# Substitutions in a minibinder against a 2'-5' RNA ligase

The target was a 2'-5' RNA ligase from an unclassified Chryseobacterium.

Target sequence: MREFTEKDLYELAEKIEEFKAKNSQAIKQPHITIGYQGDIESTNYANQIANRLTESGNNIESIILFSSGNAEDHYSISSAPDNSILVEIFSEK

Starting binder: GATIKVMLRLKKDYVIVEIWTDEPLDEEDIKELKKLLRGAAEFLRNRGRRNVLVISEDEEYLEIAEKVLKEVDPEINVTLLLN

Predicted complex (target, then binder):
């Protein structure tokens, strides 16, 4: 199972801030939405990320479980339908 | 297979769970829906959230959701809303 480390948290926080800065017109909600695919491994990884983000003072008010998708990275950052930051977590192969 | 999303909105005192699909689900799609609902249930259990409102346009999906959520957390309080 993947471990979400202190280094990963620092990098994620930087990516979130960068995305907000570049997309201020699209991001209108202060909370973070977590997306993941719902298998046991991705659920455990998503819970780690959500817990660390909450401990860092972020609000997580929305979750999206989705049925398909692949990426080279462990997660991606985009905007959610509710105009919050979306962190999508992809399952390992 | 259908595209399926299970969307959770975490409110102060309860959680809204909305099931969305782009077409009716066949048997394999139902297995996928159950997987997503288990993932949702595990997330809710990790965060101690036990008051849930499930919303769907399909009564079968509501019944499936209640069953799966209670399998993961027997103490969960589930309200179903056909929308």
């Amino acid at each position: 199972m993947r471990e979400f480390t202190e280094k990963d948290l620092y990098e994620l926080a930087e990516k979130i801030e960068e995305f907000k800065a570049k997309n201020s017109q699209a991001i209108k909600q202060p909370h973070i939405t977590i997306g993941y695919q719902g298998d046991i491994e991705s659920t455990n990884y998503a819970n780690q990320i959500a817990n660390r983000l909450t401990e860092s003072g972020n609000n997580i008010e929305s979750i999206i479980l989705f049925s398909s998708g692949n990426a080279e990275d462990h997660y991606s950052i985009s905007s959610a339908p509710d105009n919050s930051i979306l962190v999508e977590i992809f399952s390992e192969k | 297979g259908a595209t399926i999303k299970v969307m959770l909105r975490l409110k102060k005192d309860y959680v809204i769970v909305e099931i969305w699909t782009d077409e009716p689900l066949d048997e394999e799609d139902i297995k996928e829906l159950k997987k997503l609902l288990r993932g949702a249930a595990e997330f809710l259990r990790n965060r101690g959230r036990r008051n849930v409102l499930v919303i769907s346009e399909d009564e079968e999906y509501l019944e499936i959701a209640e069953k799966v959520l209670k399998e993961v957390d027997p103490e969960i309080n589930v309200t179903l809303l056909l929308n």

All structures and binding changes below came from a model's predictions for each variant, not from measurements.

## The first strand and its neighboring helix

The first design changed the binder's valine 6 to phenylalanine and methionine 7 to isoleucine. These first-strand residues had rested against target Leu65 and Ile64, respectively. Predicted affinity was lower, and no reliable placement emerged to explain why.

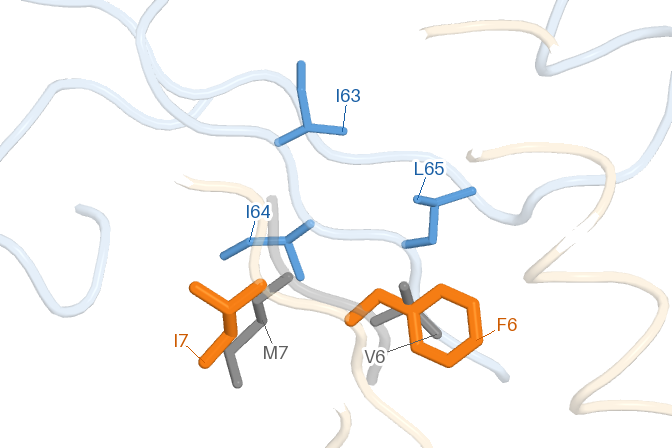
Valine 6 to phenylalanine and methionine 7 to isoleucine, overlaid on the earlier pose, with old side chains gray, new ones orange and target Ile63, Ile64 and Leu65 blue. Throughout, dashed lines are the polar contacts of just the one model drawn; a bond that most other predictions lack is treated as absent in the text.

Valine 6 to phenylalanine was next paired with isoleucine 4 to lysine, where the backbone hydrogen-bonded to target Ser67. The pair was predicted to be very damaging. Placement was again uncertain, but the shared phenylalanine may have been too bulky.

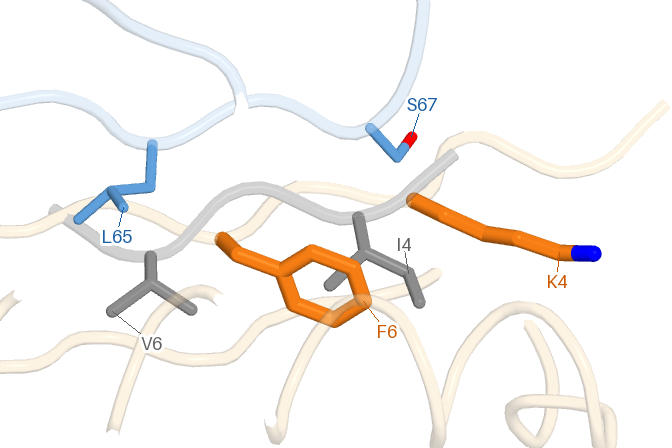
Isoleucine 4 to lysine and valine 6 to phenylalanine, overlaid on the earlier pose near target Leu65 and Ser67.

Valine 6 to isoleucine came with glutamate 32 to aspartate, at a helix position touching target Ser67. Predicted affinity fell. Ile6 kept valine's contacts, while the shorter Asp32 lost steady contact, a possible cause.

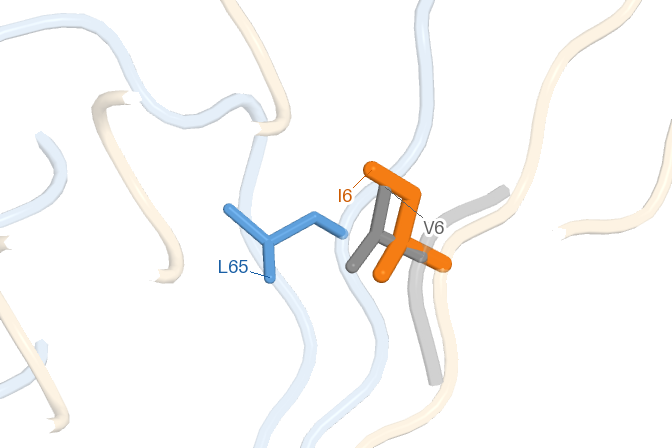
Valine 6 to isoleucine beside target Leu65.

Threonine 3 to arginine and lysine 35 to arginine replaced a loop residue grazing target Ser67 and a helix residue grazing target Gln37 to Asp39. Predicted affinity was higher, making this the best design so far. Arg3 remained peripheral, but Arg35 hydrogen-bonded to the target's Gln37 backbone, perhaps helped by its longer reach. Binder Ile4 gained packing against target Ser67, while Val6 lost its packing and Gly39 its bond to target Tyr36.

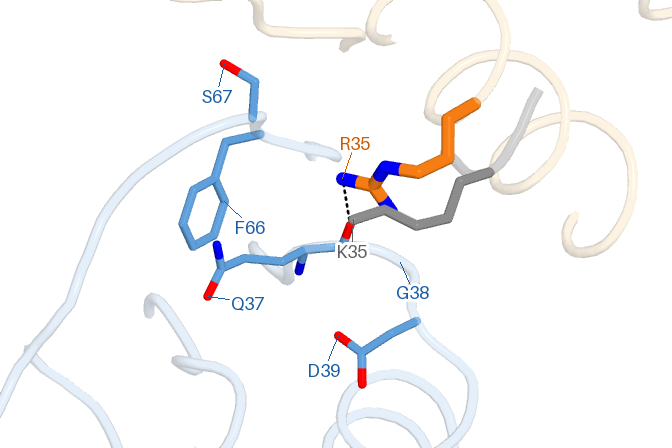
Lysine 35 to arginine near target Gln37, Gly38 and Asp39.

Lysine 5 to methionine, leucine 10 to phenylalanine and leucine 81 to lysine followed. Lys5 had touched target Ile64, Leu10 target Glu61, and Leu81 nothing steadily. Predicted affinity was much lower. Met5 kept its contact and Phe10 added target Ser62 and Ile63, so the contacts did not explain the loss.

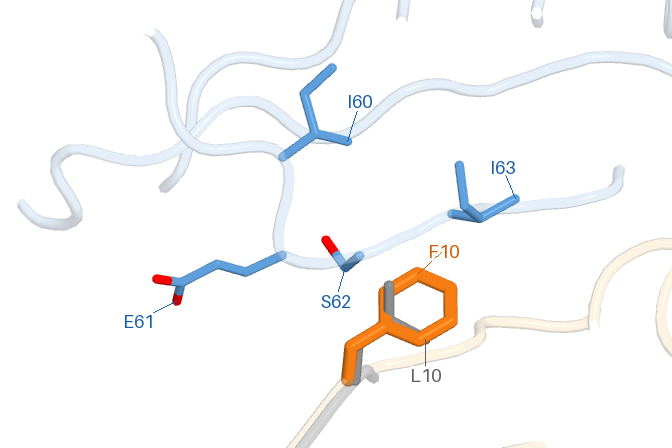
Leucine 10 to phenylalanine beside target Glu61, Ser62 and Ile63.

Arginine 9 to glutamate altered a strand residue skimming target Glu61 and Ser62, while glutamate 32 to leucine altered the contact with target Ser67. Both together were predicted to be tolerated, but were not kept. In a different pose, Glu9 made no steady contact and Leu32 met target Ser68.

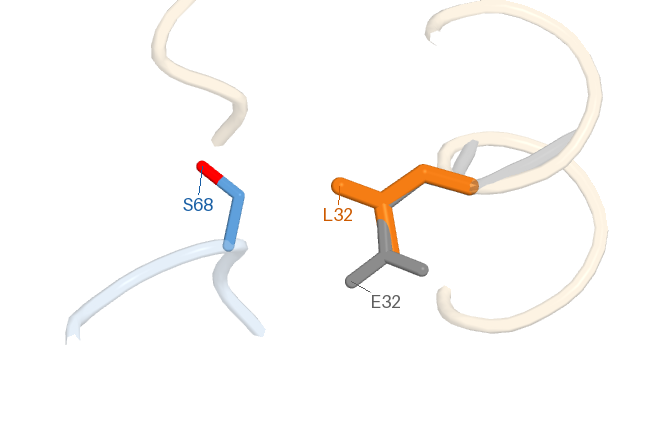
Glutamate 32 to leucine near target Ser68, with the old binder overlaid on the new pose.

Lysine 5 to methionine returned with methionine 7 to tryptophan and asparagine 77 to glutamate. Lys5 and Met7 had flanked target Ile64, whereas Asn77 had no steady partner. The combination was predicted to be advantageous and was carried forward. Met5 still touched Ile64, and Trp7 covered target Ser62, Ile64, Pro81 and Asp82, hydrogen-bonding to Ser62. Its broad ring, which carries a hydrogen-bond donor, plausibly suited this partly polar patch, though no design isolated it.

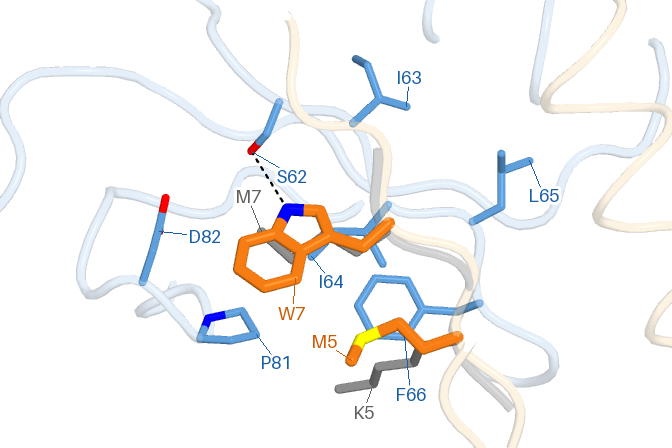
Methionine 7 to tryptophan and lysine 5 to methionine near target Ser62, Ile64, Pro81 and Asp82.

## The helix face and the strand beside it

Leucine 10 to methionine, beside target Glu61, accompanied arginine 35 to alanine, at the bond to target Gln37. Predicted affinity dropped sharply. Met10 preserved leucine's contacts, but Ala35 only brushed target Gly38, suggesting that the missing hydrogen bond mattered.

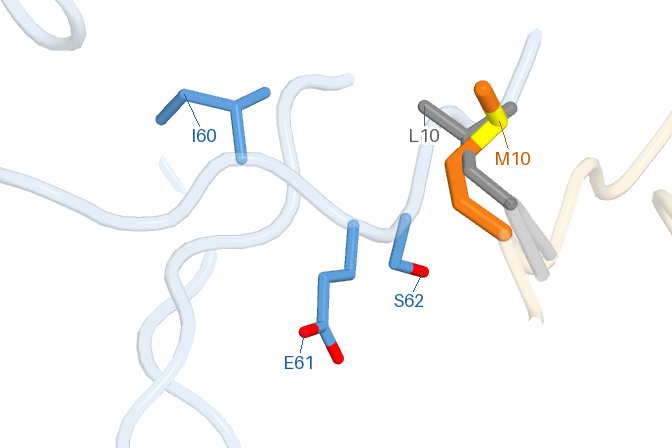
Leucine 10 to methionine near target Ile60, Glu61 and Ser62.

Valine 6 to lysine and phenylalanine 43 to leucine replaced residues contacting target Leu65 and Ile63, respectively. The result was predicted to be highly damaging. No dependable pose emerged, although a charge beside Leu65 could be costly to bury.

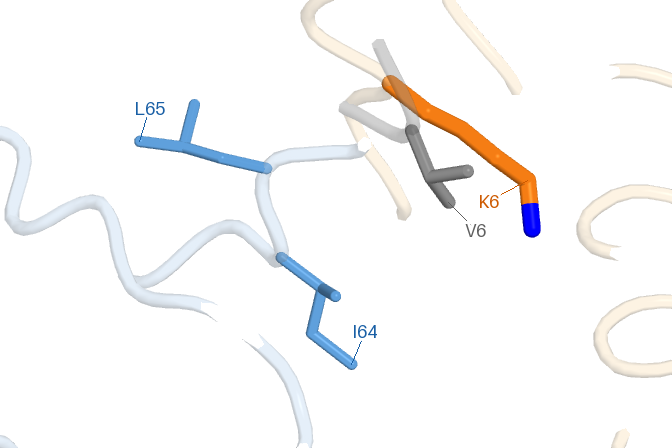
Valine 6 to lysine near target Ile64 and Leu65.

Valine 6 to alanine was combined with leucine 36 to lysine. Val6 had paired its backbone with target Leu65, and the helix's Leu36 had lain across target Leu65, Phe66 and Ser67. Predicted affinity was far lower. The strand slipped, pairing Ala6 with target Phe66 and Ile4 with target Ser68. Lys36 bonded to the target's Ser67 backbone but left Leu65, perhaps because its charge suited that nonpolar surface poorly.

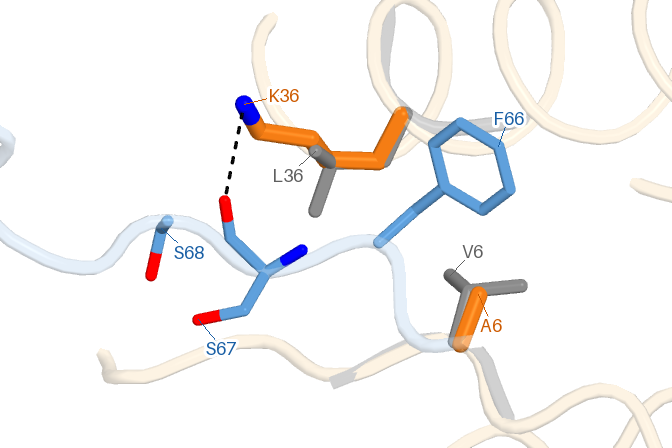
Leucine 36 to lysine and valine 6 to alanine near target Phe66, Ser67 and Ser68, with the old binder overlaid on the new pose.

Glycine 39 to valine changed a helix position lightly touching target Tyr36, Gly38 and Leu65; threonine 79 to glutamate changed one without steady contact. Predicted affinity was much higher, and this became the best design so far. Val39 nestled against target Gly38 and Leu65, probably filling space that glycine had left empty. Glu79 stayed out of contact, though its share was not tested separately.

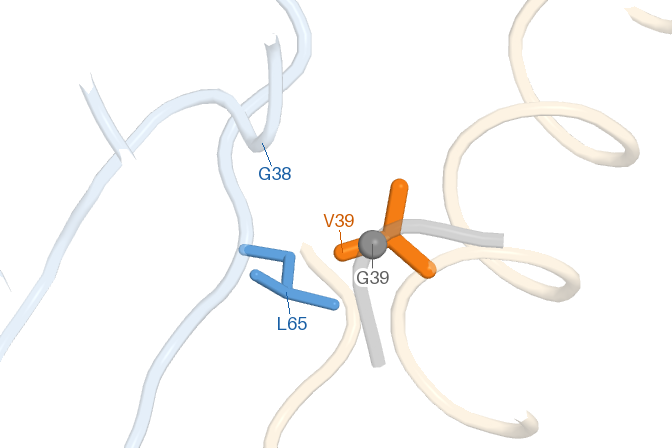
Glycine 39 to valine beside target Gly38 and Leu65.

Arginine 9 to lysine, near target Glu61, came with leucine 36 to tyrosine, over target Leu65 to Ser67. This was predicted to be severely damaging. Lys9 stayed marginal. Tyr36 bonded to the target's Ser67 backbone while binder Ile4 lost its hold on that residue, suggesting that the larger ring displaced the start of the strand.

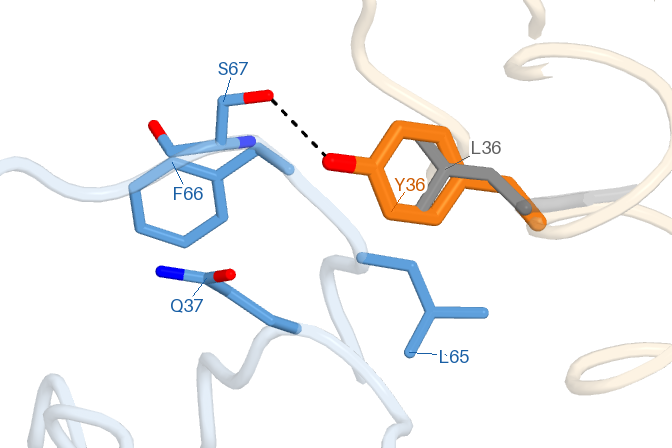
Leucine 36 to tyrosine near target Leu65, Phe66 and Ser67.

## Along the paired strands

Arginine 3 to serine, at the fringe near target Ser67 and Ser68, was tried with valine 6 to alanine, opposite target Leu65. Predicted affinity was essentially unchanged, and neither was retained. Ala6 kept the backbone pairing, hinting that Lys36 had caused the earlier slippage, although the binder had since changed.

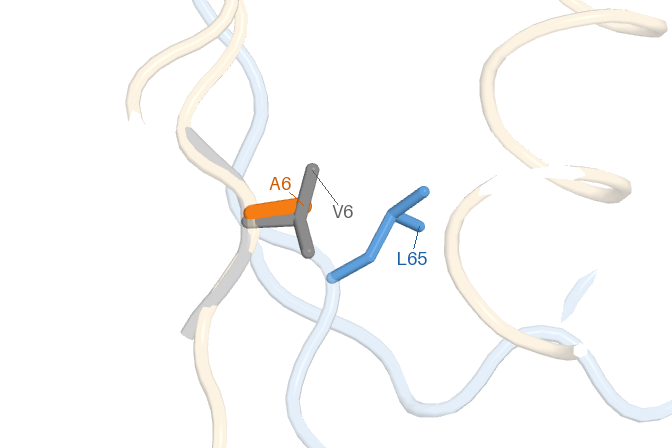
Valine 6 to alanine beside target Leu65.

Methionine 5 to arginine and tryptophan 7 to proline replaced residues covering target Ile64 and Phe66, and target Ile64, Pro81 and Asp82, respectively. Predicted affinity was far lower. Arg5 formed a salt bridge with target Glu88, but Pro7 touched only Ile64, and binder Leu10 detached from target Glu61. Proline lacks both tryptophan's broad ring and a backbone NH, so it may have disrupted packing and strand alike.

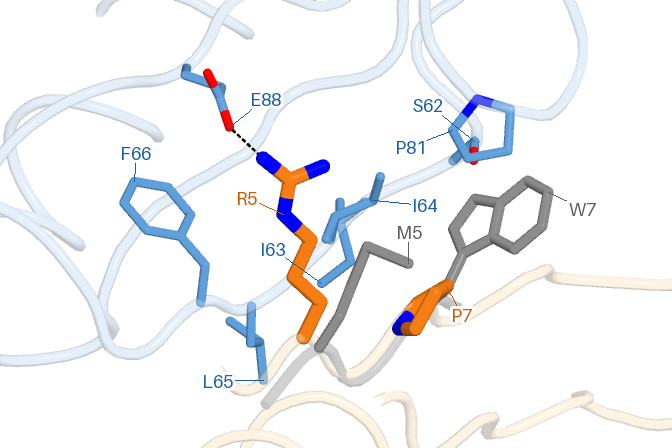
Methionine 5 to arginine and tryptophan 7 to proline near target Ile64, Pro81 and Glu88.

Leucine 10 to isoleucine, against target Glu61, joined leucine 36 to valine, against target Leu65 to Ser67. The pair was predicted to be tolerated and was not adopted. Ile10 kept its contacts, and Val36 gave up only target Phe66. Similar branched, nonpolar side chains apparently sufficed.

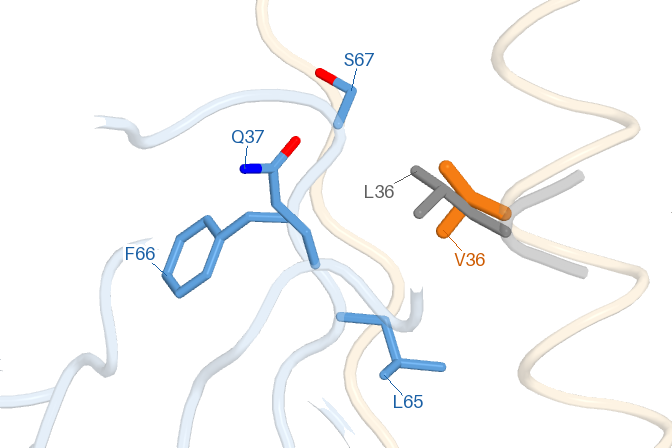
Leucine 36 to valine near target Leu65, Phe66 and Ser67.

Leucine 8 to alanine shortened a side chain lying against target Ile63, and arginine 9 to histidine replaced one skimming target Glu61 and Ser62. Predicted affinity declined. His9 remained peripheral, while Ala8 kept its backbone bond but lost the hydrophobic packing, the likelier cause.

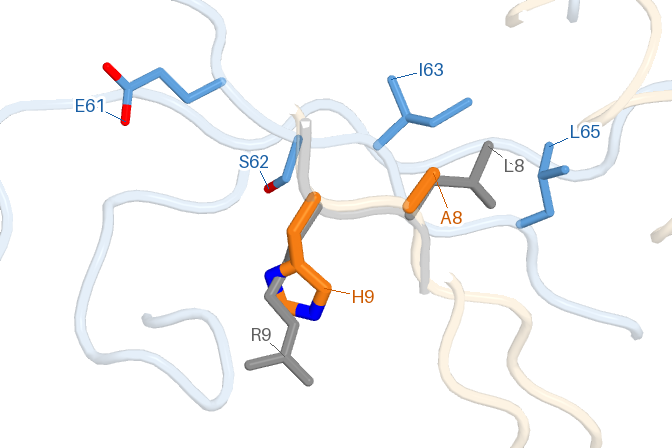
Leucine 8 to alanine and arginine 9 to histidine near target Glu61, Ser62 and Ile63.

Isoleucine 4 to asparagine and phenylalanine 43 to isoleucine altered the contacts with target Ser67 and Ile63, respectively. Together they were predicted to be very damaging. The binder shifted: Asn4 lost steady contact, Ile43 moved to target Phe66, and Leu8 paired with target Ile64. Either original side chain may have helped keep the strands aligned.

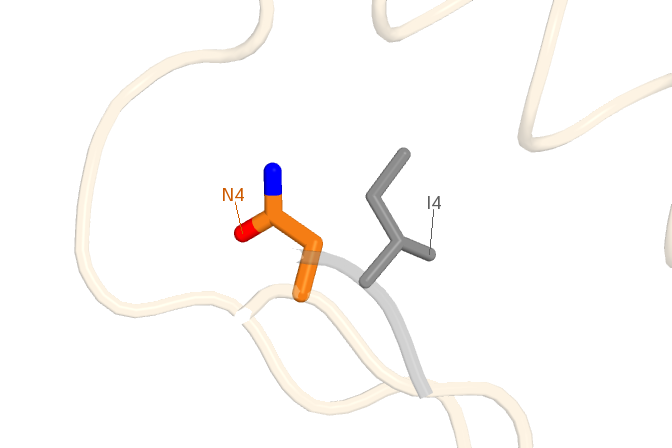
Isoleucine 4 to asparagine, with the old binder overlaid on the new pose.

Arginine 9 to tyrosine and leucine 10 to arginine changed residues that had brushed target Ser62 and leaned on target Glu61, respectively. Predicted affinity was lower. Tyr9 settled against Ser62, and Arg10 traded packing for a salt bridge with Glu61, which may have been worth little if exposed to water.

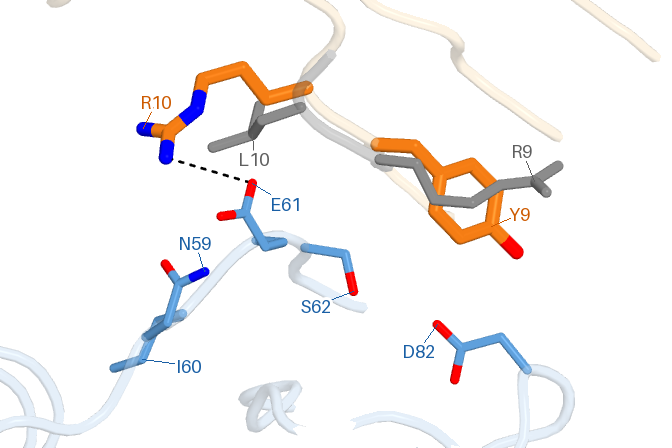
Leucine 10 to arginine and arginine 9 to tyrosine near target Glu61 and Ser62.

## What this target wants from a binder

The best design overall carried Arg3, Met5, Trp7, Arg35, Val39, Glu77 and Glu79. Its predicted affinity was far higher than the starting binder's, and its interface was modelled with confidence.

Final binder: GARIMVWLRLKKDYVIVEIWTDEPLDEEDIKELKRLLRVAAEFLRNRGRRNVLVISEDEEYLEIAEKVLKEVDPEIEVELLLN

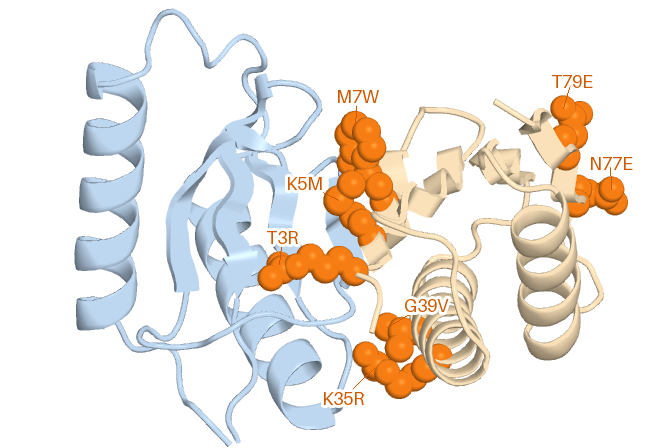
The final complex, with the target pale blue, the binder pale orange and side chains differing from the start as orange spheres.

The predictions favor a strand whose Ile4, Val6, Leu8 and Leu10 pair through their backbones with target Ser67, Leu65, Ile63 and Glu61. They favor a small nonpolar side chain at binder position 6, branched hydrophobic ones at 4, 8 and 10, and Met5 and the broad Trp7 around target Ile64. On the binder's helix, they favor leucine or valine at 36 and valine at 39 over target Leu65, Phe43 against target Ile63, and Arg35 reaching the target's Gln37 backbone.

Because substitutions came in groups, the cautions are inferences: avoid bulk or charge at binder positions 6 and 36, proline in the strand, and shrinking residues 8, 35 or 43. New salt bridges did not raise predicted affinity in designs that also gave up packing.